Tuning an antibody Fv against the HTH domain of ycf28

The surface this antibody covers is built around a helix near the start of the target chain, where leucine and isoleucine side chains alternate with polar ones. From there it spreads onto a second helix, short strands and the loops beside them. The target is the crp-type HTH domain of ycf28, a putative transcriptional regulator from Porphyra purpurea.

Target sequence: KSITNRLISLLLLLSEHNGISQNNGILIDLTITHKVLAQIIGSNRVSITRIISKLIHTKFISMQKKKVIIHDPI

Starting design: VH: QVQLQQSGPRLVRPSQTLSLTCAISGDSVSGSGVWWSWIRQSPSRGLEWLGRTQLGRNWYNYYAVSVKSRITVNPDTSRNQFTLQLNSVTPEDTALYYCARERLRLDGSLYFDYWGQGTLVTVSS VL: QSALTQPASVSGSPGQSITISCTGTSSNIGLGNFVSWYQQHPDKAPKVLLYDVSTRPSGVSSRFSGSKSGNTASLTISGLQAEDQADYHCSSLYGLLYWVFGGGTKLTVL

The two are predicted to dock like this:
């Protein structure tokens, strides 16, 4: 499956189990590196960093102290 | 076998609240990896996703921007069902309403695998 | 506009192949591979034909195939049959949480 799909699905799963509601979305209350994300998905760190940067740039996620916040649709 | 059975009134007056129920058999509204959505269909707009409820640490709700100020989707674990409430309806809310299950698979797949039978709701004086 | 664009209608003859396009943006179709296609016969609920762009659920004919390039996804129906006459809807995840749909395509089999 697409690396992007596996990353988004992993973030959704993590938010389900480790999510904390915030004003702007759901904070995934886990400090997890891009290297570890890549290992879980079966990809490499560079690819994960590129996808995360795109999601941040489009404002679908943000980072707070190495934790991902998934934003609600606007 | 999963089945989604819809019920609710078919005629609603403008400014009132549209309420529909989706009863689930063959699955649990509290199930892991499944999410519960409402989708409507009209000739002018086609299919339109309205919102969902899903169970994580808590029940989380996500709603389409177009209806976000008026919509509530509620799970009911005791009756194994979920409901749609859409407040302050206008004739533009006239549509065929579907409930549907979203399936999040471990391989990263996400799609609507089961749909209710549909409920045509008319908003008219 | 976050809505996906489909042709309003497409037609074909039995045995031919047809393709239905679904065009979005880099925030939906262009972001990930969460594209699904649904077939809807008159007075019936939609039924999933394809998910993840090109994956067929069990029981869906291999005559149905899907692809995507950039911000455009495509459904191809080969060996067109009379029972393929239906409405076809594409959908895509928008970002991570929100679904958008196309306007639907009416397929007529001549």

Binder residues are marked HC or LC for the heavy or light chain and are numbered sequentially along each chain, rather than by an antibody scheme. All structures and effects here come from computational prediction, and none has been confirmed by experiment. Each trial modifies the best design so far, called the reference, and is compared with it.

Trial 1 makes the changes HC W35→Y / LC F34→L, and the result is a far poorer predicted binder. In the reference, HC W35 in CDR-H1 rests on target L12, and LC F34 in CDR-L1 covers target N5 and I8 on the same helix. The variant cannot be placed reliably, so its contacts are unknown. Shrinking both aromatics may leave the helix poorly covered, though either change could be responsible.

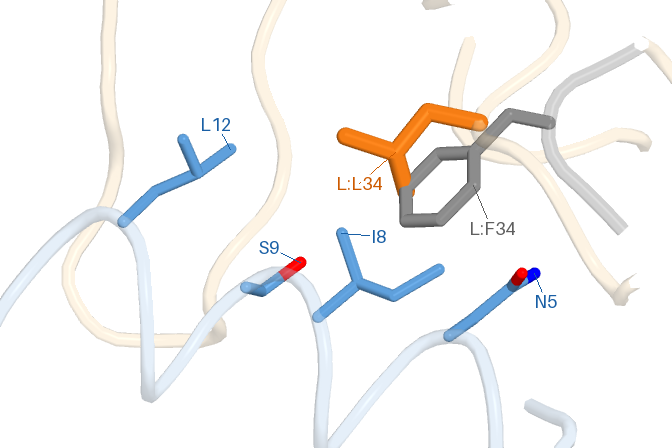
LC F34→L beside target N5, I8, S9 and L12, with the old side chain in gray, the new one in orange and target residues in blue. The close-ups each come from a single predicted structure, whose polar contacts are dashed; the discussion ignores those that don't recur across predictions.

Trial 2, LC S26→Q / LC Y98→W, is predicted to be deleterious. LC position 26 makes no lasting contact with either side chain. In CDR-L3, LC Y98 lies against target P73, and the tryptophan extends over target H71 and D72 as well, while framework residue HC V65 loses target I74. The larger ring may disturb the fit around the target's tail despite touching more of it.

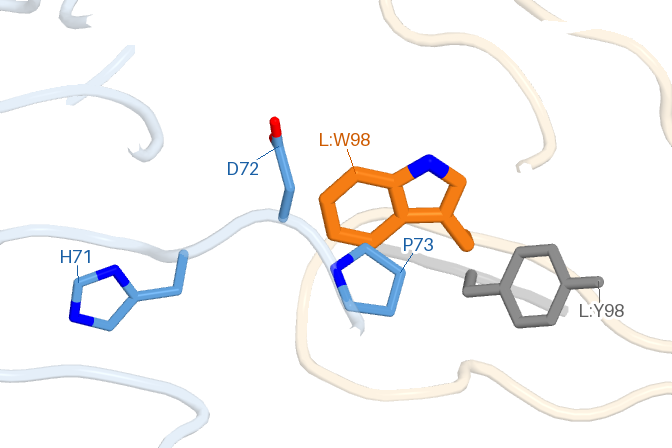
LC Y98→W with target H71, D72 and P73.

In trial 3, HC G108→L / LC T55→W, the modelled interface deteriorates. The leucine in CDR-H3 keeps the glycine's backbone hydrogen bond to target S9 and adds packing there. The tryptophan in CDR-L2 gives up the threonine's hydrogen bond to target K1. Farther away, HC R57 and HC Y60 lose their bonds to the backbone of target E16 and G19. These polar losses plausibly outweigh the new bonds that CDR-H2 forms nearby.

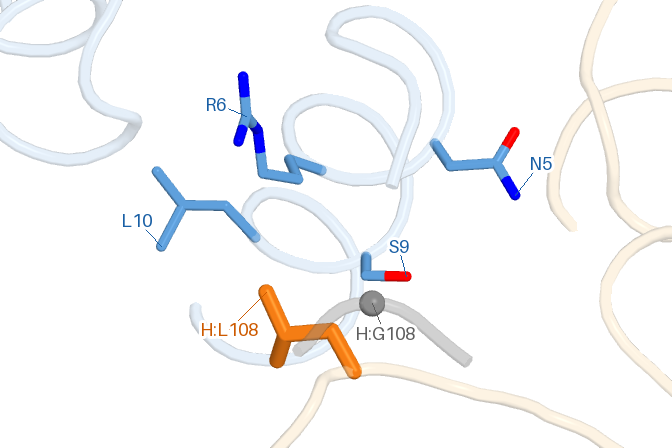
HC G108→L with target N5, R6, S9 and L10.

Trial 4, HC Y60→F / HC L110→I, gives a better predicted binder and becomes the reference. In CDR-H2, the tyrosine lies on target I26 and hydrogen bonds to the backbone of target G19. Phenylalanine lacks the hydroxyl and instead settles against target E16, G19 and I26, suggesting that a plain nonpolar ring suits this patch. In CDR-H3, HC L110 has no stable contact and the isoleucine only grazes target L12. This trial alone cannot separate the two changes.

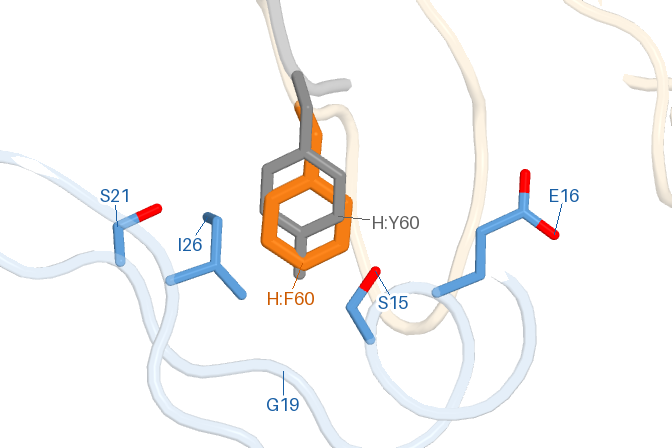
HC Y60→F with target S15, E16, G19, S21 and I26.

Trial 5 introduces HC D107→E / LC L96→M and is predicted to be deleterious. LC L96 in CDR-L3 sits in a hydrophobic patch formed by target I8, L11, F60, I61 and I70. Methionine keeps these partners and adds target L12. In CDR-H3, the aspartate's contact with target K1 gives way to a glutamate that merely brushes target K1 and R6, and HC F60 comes off its own patch. The longer side chains may shift the binder at the expense of CDR-H2.

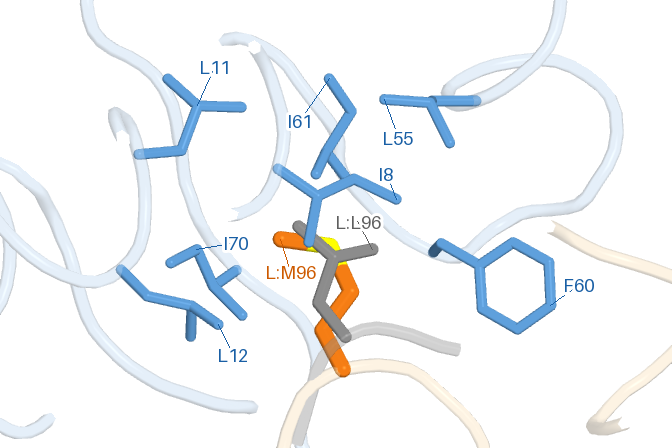
LC L96→M among target I8, L11, L12, F60, I61 and I70.

Trial 6, LC S27→R, is predicted to be neutral, so the reference stays. Like the serine, the arginine in CDR-L1 lies against target F60, and it also reaches the backbone of target T58 with a hydrogen bond. Elsewhere, HC Y62 leaves target I26 and HC D107 leaves target K1. A surface hydrogen bond competes with water, which may be why the new one adds little.

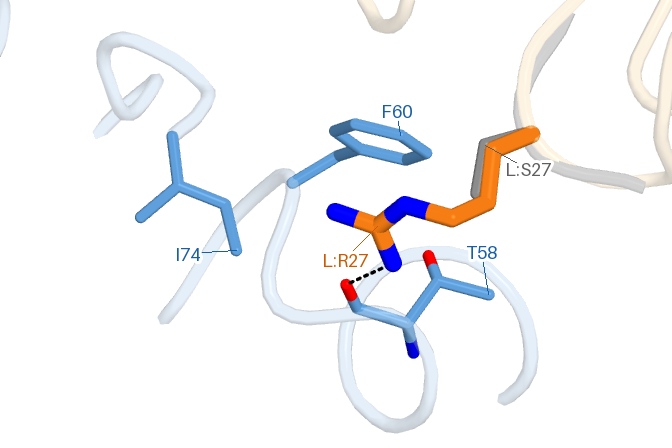
LC S27→R with target T58, F60 and I74.

With trial 7, HC R57→S / LC D52→K, the modelled interface deteriorates sharply. In the reference, HC R57 in CDR-H2 runs along target H17 and N18 and bonds to the backbone of target E16 and G19, while LC D52 in CDR-L2 forms a salt bridge with target K1. No dependable arrangement emerges for the variant. Serine lacks the arginine's reach, and lysine would put like charges together, so either or both could explain the loss.

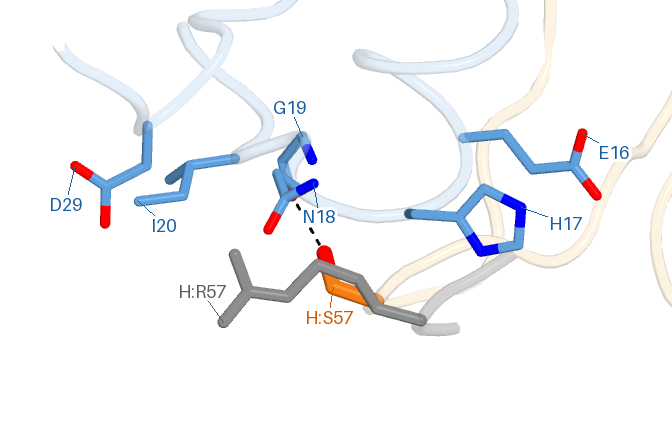
HC R57→S with target E16, H17, N18, G19, I20 and D29.

Trial 8, HC G108→S / LC N33→Q, leaves the prediction about level and is not kept. The serine trades the glycine's backbone bond to target S9 for contact with target N5. In CDR-L1, glutamine retains the backbone bond to target N5 but rests against target S2 without the asparagine's hydrogen bond. HC L106 gains target L10 as HC W35 loses target L12, so the exchanges may roughly cancel.

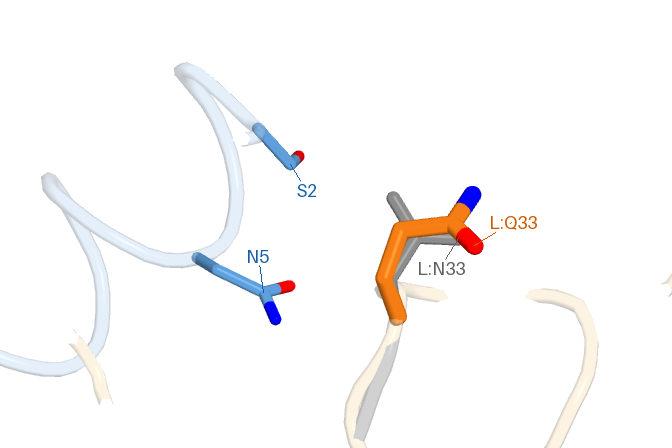
LC N33→Q with target S2 and N5.

Trial 9, HC V34→I / HC F60→L, is predicted to be neutral, and the reference stands. In CDR-H1, the valine has no regular partner and the isoleucine just reaches target E16. HC L60 keeps target G19 and I26 while exchanging target E16 for I20 and S21. This hints that the position needs nonpolar bulk more than an aromatic ring, although the paired change could mask a cost.

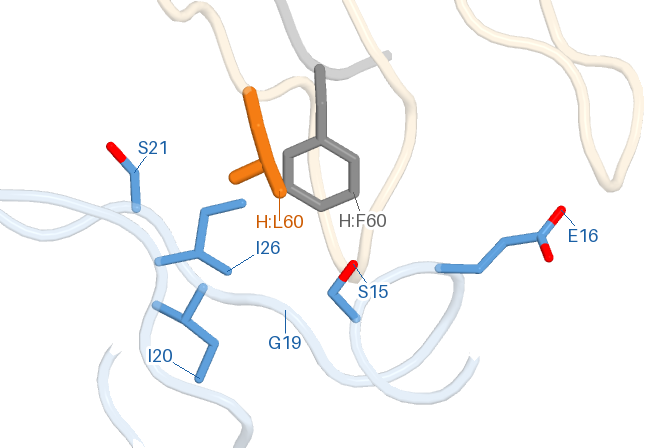
HC F60→L with target E16, G19, I20, S21 and I26.

Trial 10, HC W35→K / HC D107→W, yields a poorer predicted binder. In the reference, HC W35 both covers target L12 and hydrogen bonds to target E16. Lysine holds neither, despite a charge that complements the glutamate. HC W107 keeps the aspartate's contact with target K1 and adds target R6, but HC R57 loses its bonds to the target backbone. Removing the ring at HC position 35 is a likely cause and would fit trial 1, though neither trial isolates it.

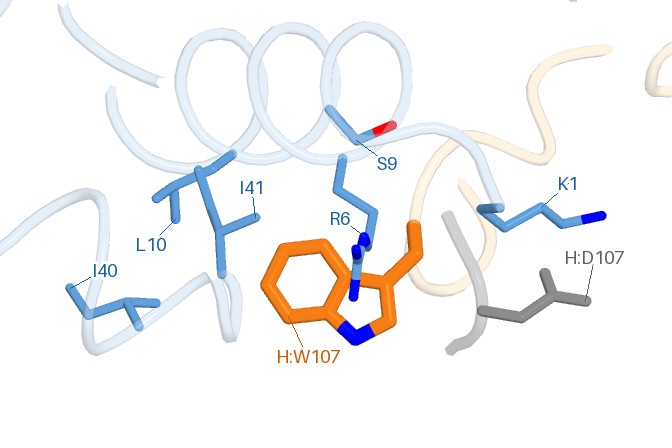
HC D107→W with target K1, R6, S9 and L10.

In trial 11, HC V34→I / LC Y98→T, the modelled interface improves, and both changes pass into the reference. HC position 34 has no consistent contact before or after. LC T98 meets target P73 as the tyrosine does, while HC Y62 and LC L96 shed some packing, so the contacts do not explain the gain. Read alongside trial 2, the result suggests that a compact side chain fits better beside target P73, but the isoleucine may also contribute.

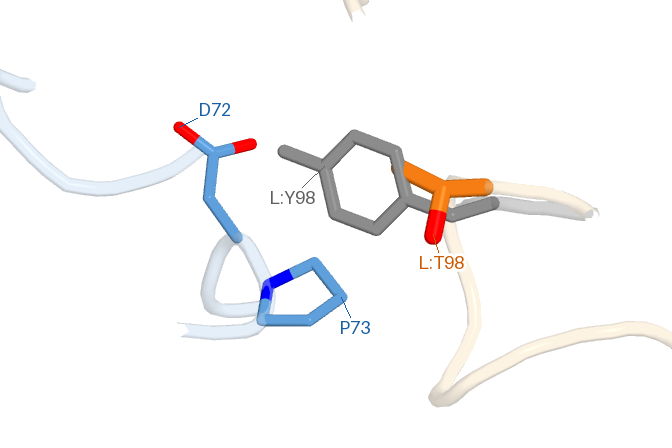
LC Y98→T with target D72 and P73.

Trial 12, HC L55→Y, is predicted to be slightly beneficial and is carried forward. This CDR-H2 position only skims target E16 with either side chain. Around it, HC S32 and the backbone of HC G33 gain hydrogen bonds to target H17 and E16 respectively, while HC Q54 loses its bond to target E16. The effect is probably indirect, perhaps a small resettling of the heavy chain loops.

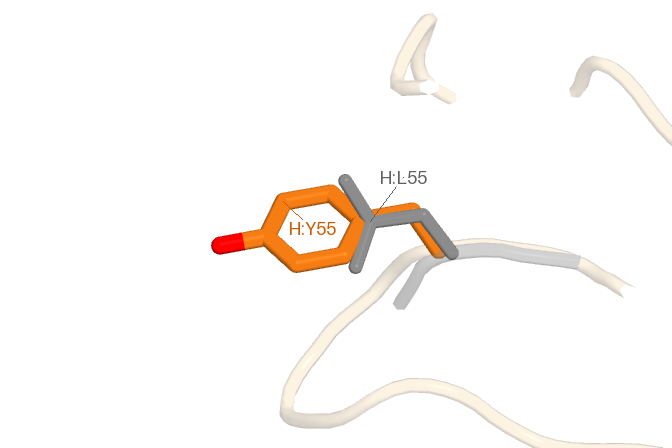
HC L55→Y, with no target residue near enough to be drawn.

Trial 13, HC I110→Q, is predicted to be neutral and is not adopted. Both side chains sit at the fringe of target S9 and L12. HC Q54 regains its bond to target E16 as HC S32 loses the one to target H17. Tolerance of a polar amide suggests that this position supplies little hydrophobic packing.

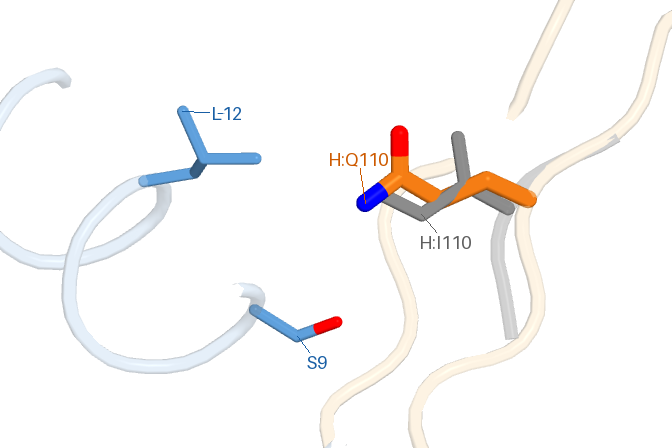
HC I110→Q with target S9 and L12.

Trial 14, HC I110→L, restores the starting residue and gives an about equal predicted binder, so the isoleucine stays. Leucine keeps the faint contact with target L12 but not the one with target S9. Since this reversal has so little effect, HC Y60→F probably accounts for the gain in trial 4, with the caveat that the surrounding design now differs.

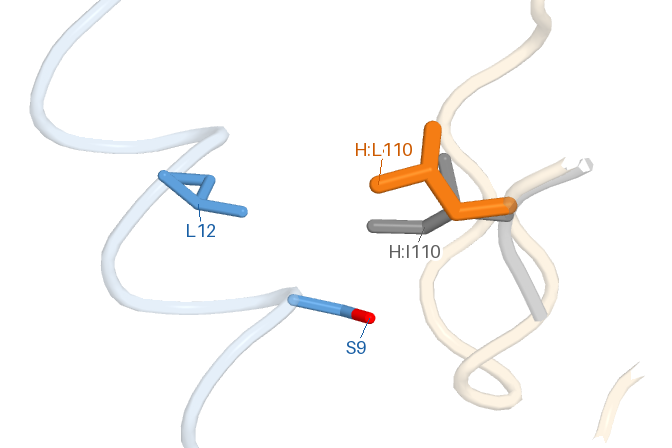
HC I110→L with target S9 and L12.

In trial 15, HC Y55→L / LC N33→D, the modelled interface holds about steady and the reference is retained. Aspartate, close to asparagine in shape, preserves the hydrogen bond to target S2 and the backbone bond to target N5. HC position 55 remains marginal to target E16, and the CDR-H1 bonds gained in trial 12 disappear, along with the packing of HC W35 on target L12. The level result fits the tyrosine's advantage being small, though the aspartate might offset its loss.

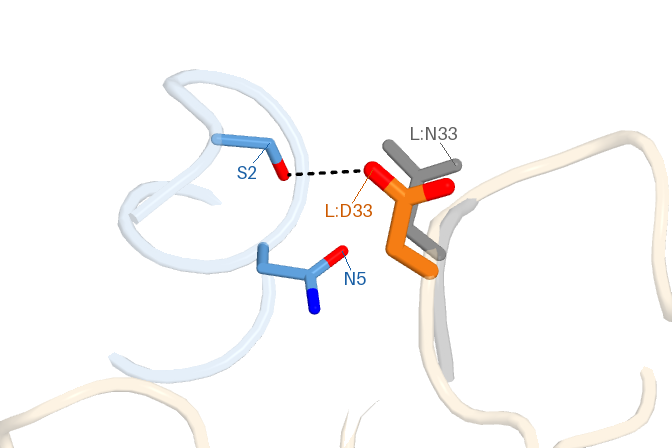
LC N33→D with target S2 and N5.

Trial 16, HC I110→F / LC N33→I, is predicted to be neutral, and neither change is kept. Phenylalanine turns a glancing contact with target L12 into real packing. LC I33 abandons the bonds to target S2 and N5 and leans on target I8 and F60, while the backbone of LC G32 takes up a bond to target N5. Nonpolar contact appears to substitute for polar contact here without a net gain.

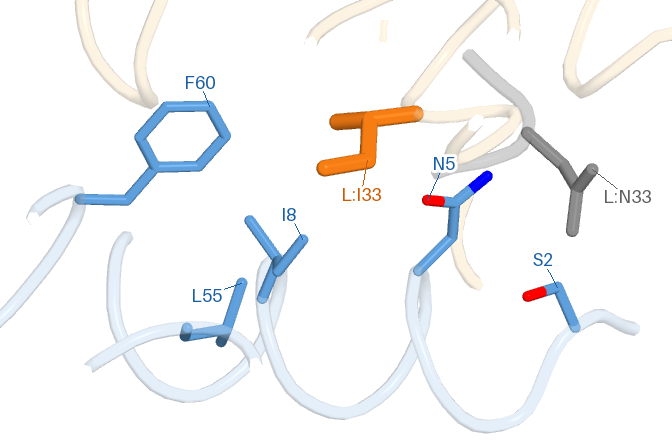
LC N33→I with target S2, N5, I8, L55 and F60.

The best design overall is the reference set in trial 12, a far better predicted binder than the start. It carries HC V34→I / HC L55→Y / HC Y60→F / HC L110→I / LC Y98→T.

Final design: VH: QVQLQQSGPRLVRPSQTLSLTCAISGDSVSGSGIWWSWIRQSPSRGLEWLGRTQYGRNWFNYYAVSVKSRITVNPDTSRNQFTLQLNSVTPEDTALYYCARERLRLDGSIYFDYWGQGTLVTVSS VL: QSALTQPASVSGSPGQSITISCTGTSSNIGLGNFVSWYQQHPDKAPKVLLYDVSTRPSGVSSRFSGSKSGNTASLTISGLQAEDQADYHCSSLYGLLTWVFGGGTKLTVL

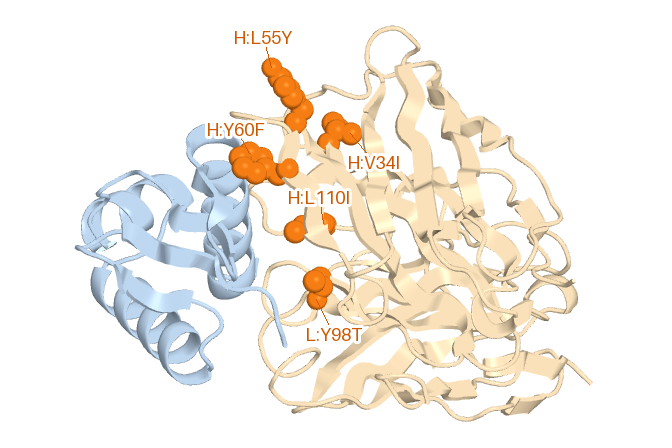
The whole final complex, with the target in pale blue, the binder in pale orange and the side chains that differ from the start as orange spheres.

The predictions favor a binder that covers the target's first helix with aromatic and aliphatic side chains: HC W35 on target L12, LC F34 on target N5 and I8, and HC L104 and HC L106 around target L13. Next to that helix, LC L31 and LC L96 meet the hydrophobic surface around target F60. At the helix's far end, the predictions favor a nonpolar residue at HC position 60 against target G19 and I26. They also favor keeping the long, positively charged HC R57, which in the final model bonds backbone to backbone with target E16 and forms a salt bridge with target D29. Beside target P73, a small residue such as LC T98 appears sufficient.

LC positions 27 and 33 and HC position 110 accept different chemistries with little predicted effect. The warnings all come from paired changes and are therefore less certain. The predictions argue against shrinking the aromatics over the helix, shortening HC R57, placing a positive charge or a bulky ring in CDR-L2 opposite target K1, and enlarging the side chains at LC positions 96 and 98 simply to touch more of the target.